Fitting an antibody to a charged and aromatic surface on a nucleotidyl transferase domain

This site posed a problem of mixed chemistry: exposed aromatic and aliphatic side chains lay among lysines, an arginine and glutamates, so a binder had to cover greasy surface without stranding charges. The target was a polymerase nucleotidyl transferase domain-containing protein from the Microgenomates group. All structures and outcomes here were computed, and no affinity was measured.

Target sequence: MTKQLKQEIDLVVSQLVANYKPEKVILFGSAARGDATEESDLDFLVIKAGVEQLQSHERYYQVSKIISHRVATDVLVYTPQEIKKRLYLEDPFIRQIWEEGMVVYGA

Starting antibody Fv: VH: DVQLQESGPGLVKPSQSLSLTCSVTGYSISKPGFWNWIRQFPGNKLEWMGYIVNKMLRYYNPSLKNRVSITRDTSKNQFFLKLNSVTAEDTARYYCTRPSHKHDYWGQGTLVTVSA VL: DIVMTQSQKFMSTSVGDRVSITCKASQNIDDDLAWYQQKPGQSPKLLIYSAKKRATGVPDRFTGSGSGTDFTLTINNMKSEDLADYFCQQYYGLSDTFGAGTKLELK

HC and LC mark the binder's heavy and light chains, each numbered sequentially. In the starting model, HC loops lay against target L87, Y88 and W98, while LC aspartates paired with target K84 and K85. Each variant was made from, and compared with, the best design so far.

With HC L57H and LC L94F, the modelled interface deteriorated. HC L57 had grazed target I83, L87 and W98, and LC L94 had packed against target P80 and Q81. The variant could not be placed reliably, so a poor fit of either new ring was only a possibility.

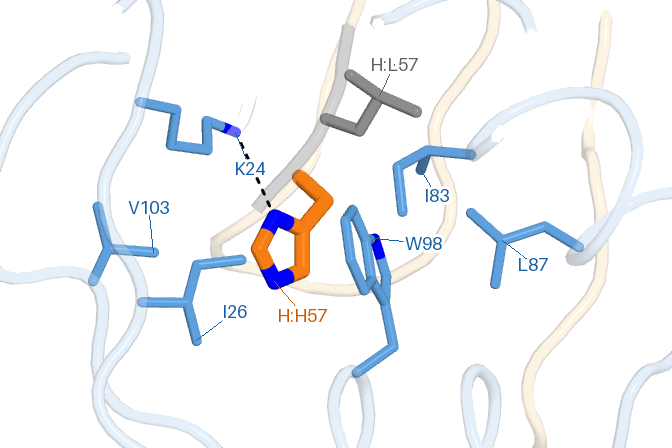
HC L57H near target I83, L87 and W98, with the old side chain gray, the new one orange and target residues blue. Dashes in these pictures mark polar contacts in a single prediction; the text goes by what most predictions agree on, which may be fewer bonds.

HC H101L with LC D32Y ranked lower. The histidine had rested on target Y88, L89 and E90, and the aspartate had formed a salt bridge with target K85. Tyrosine could not supply that charge, a plausible cost, although no dependable pose emerged.

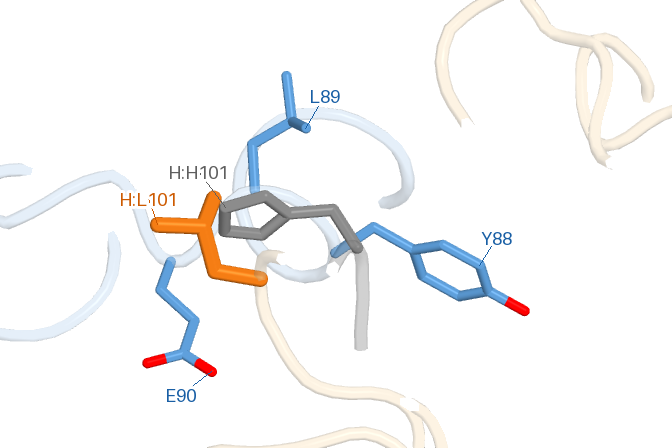
HC H101L beside target Y88, L89 and E90.

Pairing HC H101E with LC G93S was computed to be unfavorable. The glycine backbone had hydrogen-bonded to target K84, where an added side chain might have been awkward. The new arrangement was too uncertain to separate the two mutations.

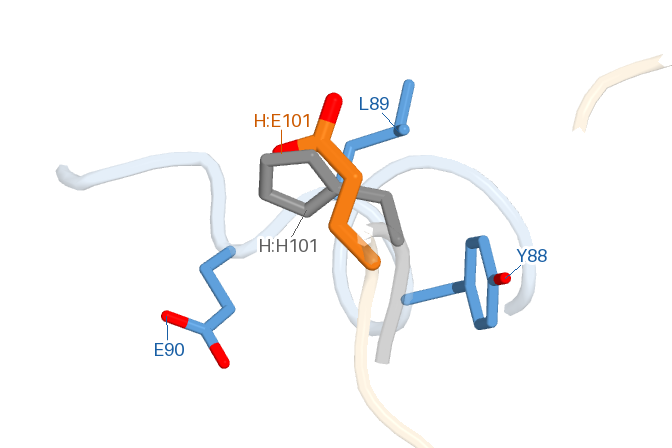
HC H101E beside target Y88, L89 and E90.

HC Y27K/S100Y ranked lower. It put a positive charge where HC Y27 had brushed target R95, and a large ring where the HC S100 backbone had bonded to target Y88. Repulsion or crowding could have contributed, but the model gave no trustworthy placement.

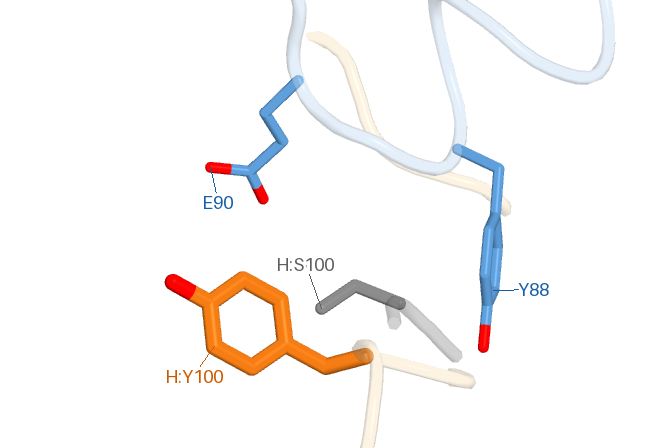
HC S100Y near target Y88 and E90.

With HC P32A and LC Y49P, the modelled interface improved, and both were kept. HC A32 packed only on target R95, whereas proline had also covered W98 and E99. At framework position LC 49, a glancing contact with target Y88 became a backbone hydrogen bond, and HC M56 reached target G101. Removing one proline and adding another may have let the chains settle differently.

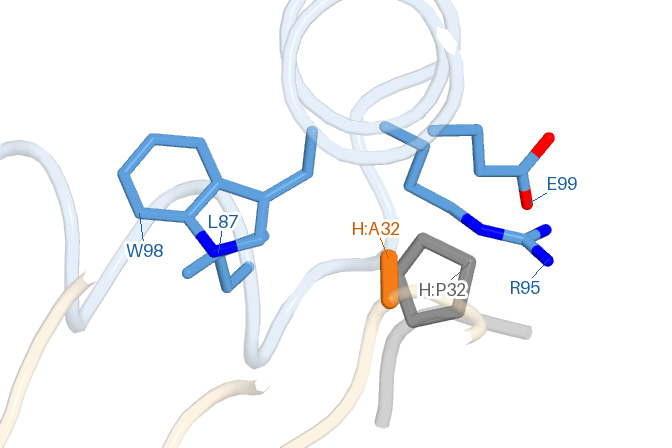
HC P32A among target L87, R95, W98 and E99.

HC K31R/H101E ranked higher and became the best design so far. HC E101 retained the backbone-to-backbone bond with target Y88 and the packing on Y88 and L89, but lost histidine's side-chain bonds and its contact with E90. HC R31 sat near the like charge of target R95, and HC A32 gained packing on target E99 while HC V53 and M56 shed contacts. These changes did not readily explain the gain. H101E had earlier appeared in a lower-ranked variant, so context evidently mattered.

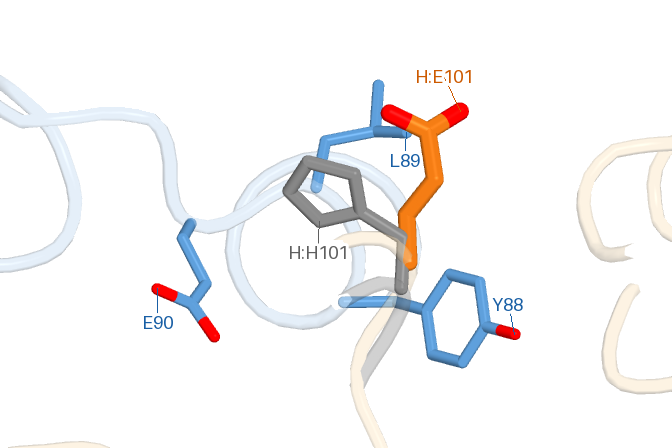
HC H101E against target Y88, L89 and E90.

LC Y91D/S95D was computed to be strongly unfavorable. LC Y91 had packed on target Y88 and bonded through its backbone to K84, which LC S95 had scarcely reached. No credible pose remained. Losing the ring and clustering acids beside LC D96 probably outweighed any attraction to the lysine.

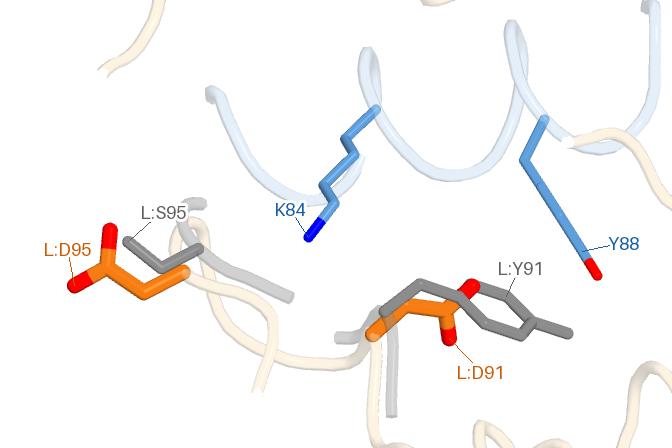
LC Y91D/S95D near target K84 and Y88.

HC F34Y/R98I left the ranking about level and was not adopted. HC Y34 kept packing on target K84 and Y88 but lost L87. Isoleucine gave up the arginine's salt bridge with target E90, along with its closeness to target R95. Relief from repulsion, or new HC backbone bonds to target K24 and W98, may have offset the losses.

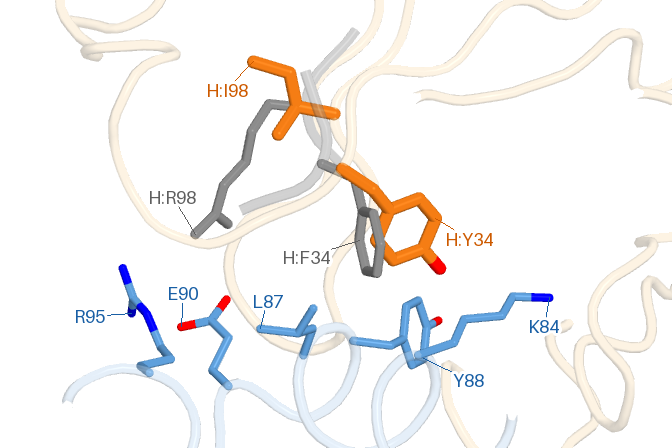
HC F34Y/R98I with target K84, L87, Y88, E90 and R95.

The modelled interface deteriorated sharply with HC A32L/L57I. The alanine had sat against target R95 and E99, bonding to E99 through its backbone, and HC L57 had packed on target W98. Extra bulk or altered branching might have spoiled that fit, but the variant's position was unresolved.

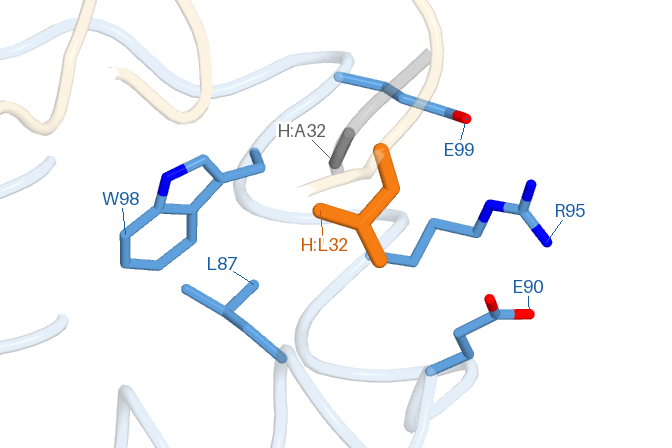
HC A32L near target R95, W98 and E99.

HC E101P/H103K ranked lower. Proline still packed on target Y88 and L89, but the backbone bond to Y88 disappeared, consistent with its lack of an amide hydrogen. Lysine did not replace the hydrogen bond from HC H103 to target E90, and HC S100 lost E90 too. Opposite charge alone did not secure a contact.

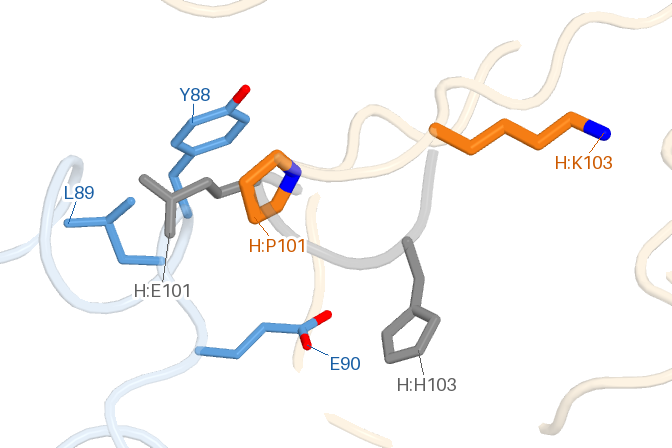
HC E101P/H103K beside target Y88, L89 and E90.

HC F34L/M56S was computed to be favorable and was carried forward. Leucine covered target K84, L87 and Y88 just as phenylalanine had, so that packing needed no ring. HC S56 made a backbone bond to target K24, where methionine had by then lost steady contact. HC Y51, V53 and S100 added contacts with target K84, L87 and Y88 respectively, though LC Y91 lost its bond to K84. The smaller side chains may together have allowed closer seating.

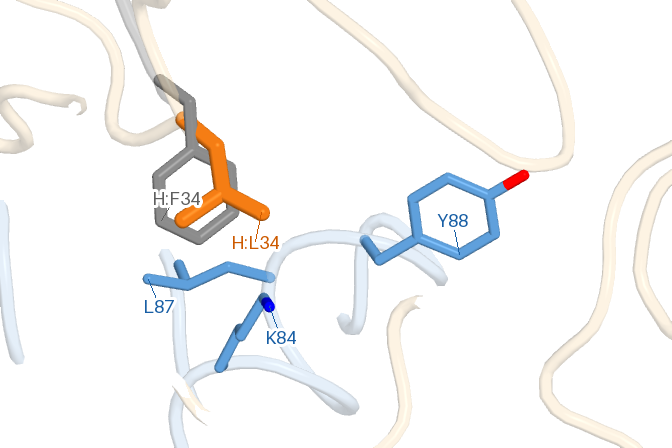
HC F34L against target K84, L87 and Y88.

HC S100V with LC P49Y ranked lower. Valine still touched target E90, but without a hydroxyl it lost serine's hydrogen bonds to E90 and the Y88 backbone. The restored tyrosine only skimmed target Y88, where proline had packed, and the salt bridge between LC D31 and target K85 vanished. Either mutation could have been responsible.

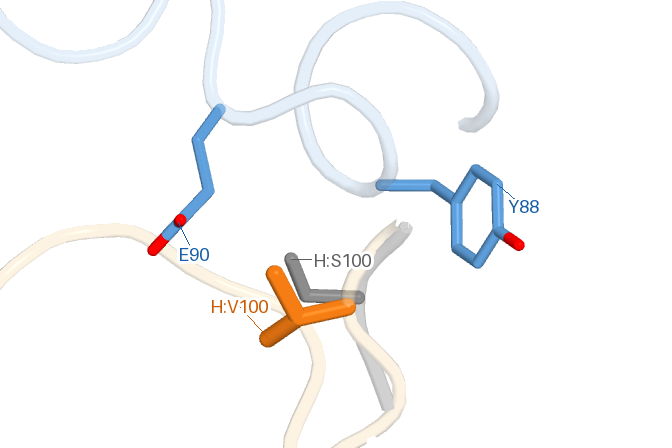
HC S100V near target Y88 and E90.

For HC N54T with LC P49Y, the modelled interface deteriorated greatly. Threonine traded packing on target W98 for hydrogen bonds to it, while LC Y49 again made little contact with target Y88. HC S100 lost its bond to Y88, HC K102 left target E90, and LC D31 left target K85. The new bonds apparently could not compensate.

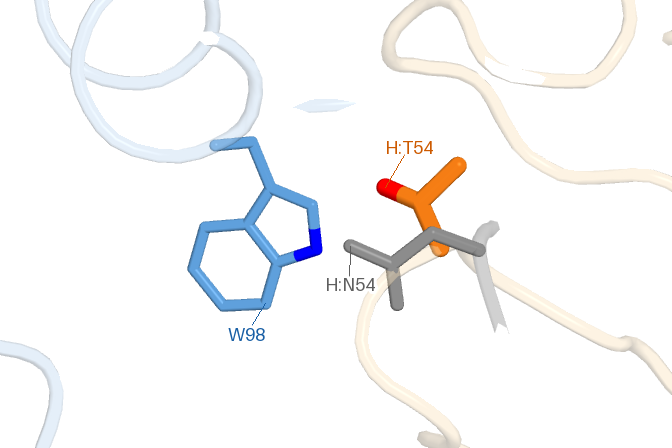
HC N54T beside target W98.

HC R31Y with LC L94F ranked much lower. Tyrosine removed the like charge near target R95 but only grazed E99, and neighboring HC A32 lost its hold on E99. LC F94 kept contact with target Q81 and K84 but lost P80, and the LC D31 salt bridge broke. The rings may have fitted less well than the flexible side chains they replaced.

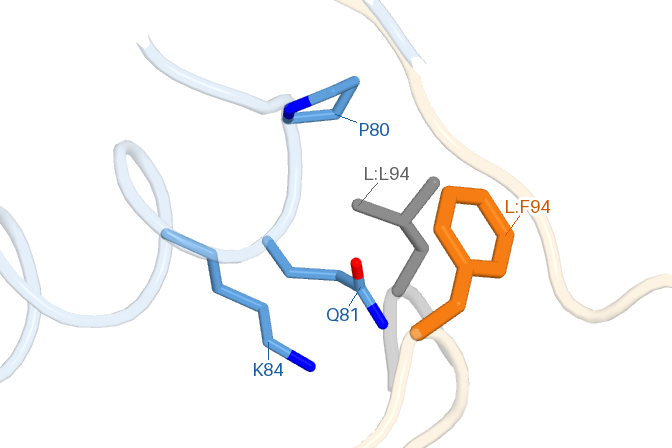
LC L94F near target P80, Q81 and K84.

HC P99T/S100V was computed to be markedly unfavorable. Threonine packed on target Y88 as proline had, but valine again lacked serine's hydrogen bonds, and HC K102 and Y27 lost target E90 and R95 respectively. The missing hydroxyl, perhaps with a looser loop, was a plausible cause.

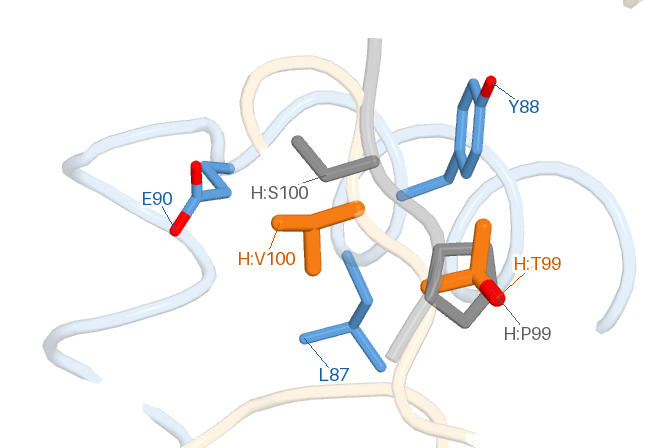
HC P99T/S100V beside target L87, Y88 and E90.

HC N54T with LC I29V ranked about the same and was not kept. Threonine again hydrogen-bonded to target W98, and neither side chain at LC 29 engaged the target steadily. HC Y59 gained a bond to the target P80 backbone, while LC D31 lost its salt bridge. N54T thus seemed tolerable, casting suspicion on LC P49Y in their earlier pairing.

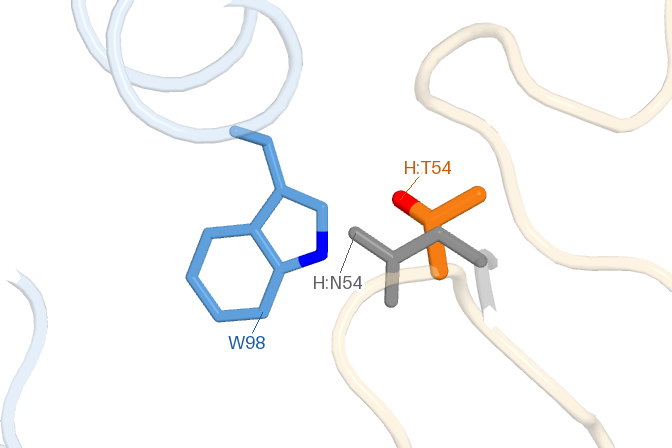
HC N54T next to target W98.

The best design overall carried HC K31R/P32A/F34L/M56S/H101E and LC Y49P. It ranked far higher than the start, with moderate confidence in its predicted interface.

Final design: VH: DVQLQESGPGLVKPSQSLSLTCSVTGYSISRAGLWNWIRQFPGNKLEWMGYIVNKSLRYYNPSLKNRVSITRDTSKNQFFLKLNSVTAEDTARYYCTRPSEKHDYWGQGTLVTVSA VL: DIVMTQSQKFMSTSVGDRVSITCKASQNIDDDLAWYQQKPGQSPKLLIPSAKKRATGVPDRFTGSGSGTDFTLTINNMKSEDLADYFCQQYYGLSDTFGAGTKLELK

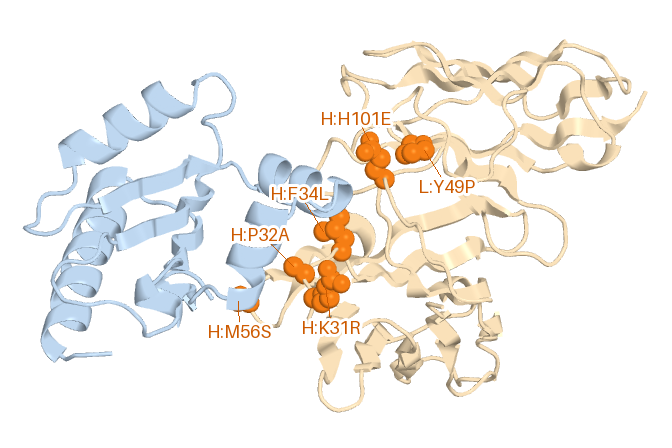
The final complex, with the target pale blue, the binder pale orange and side chains that differ from the start as orange spheres.

The predictions favored nonpolar cover for target L87, Y88 and W98, supplied by HC L34, V53, L57 and P99 and LC P49 and Y91, with LC L94 on target P80 and Q81. Around it, they favored acids at LC 32 and 96 facing target K85 and K84, a small residue at HC 32, a serine hydroxyl at HC 100 for target Y88 and E90, and backbone bonds from HC 56 and 101 to target K24 and Y88. They argued against bulk at HC 32, tyrosine or valine at HC 100, proline at HC 101, tyrosine at LC 49, phenylalanine at LC 94 and further acids at LC 91 and 95. Because mutations always came in pairs, each single-position preference remained an inference.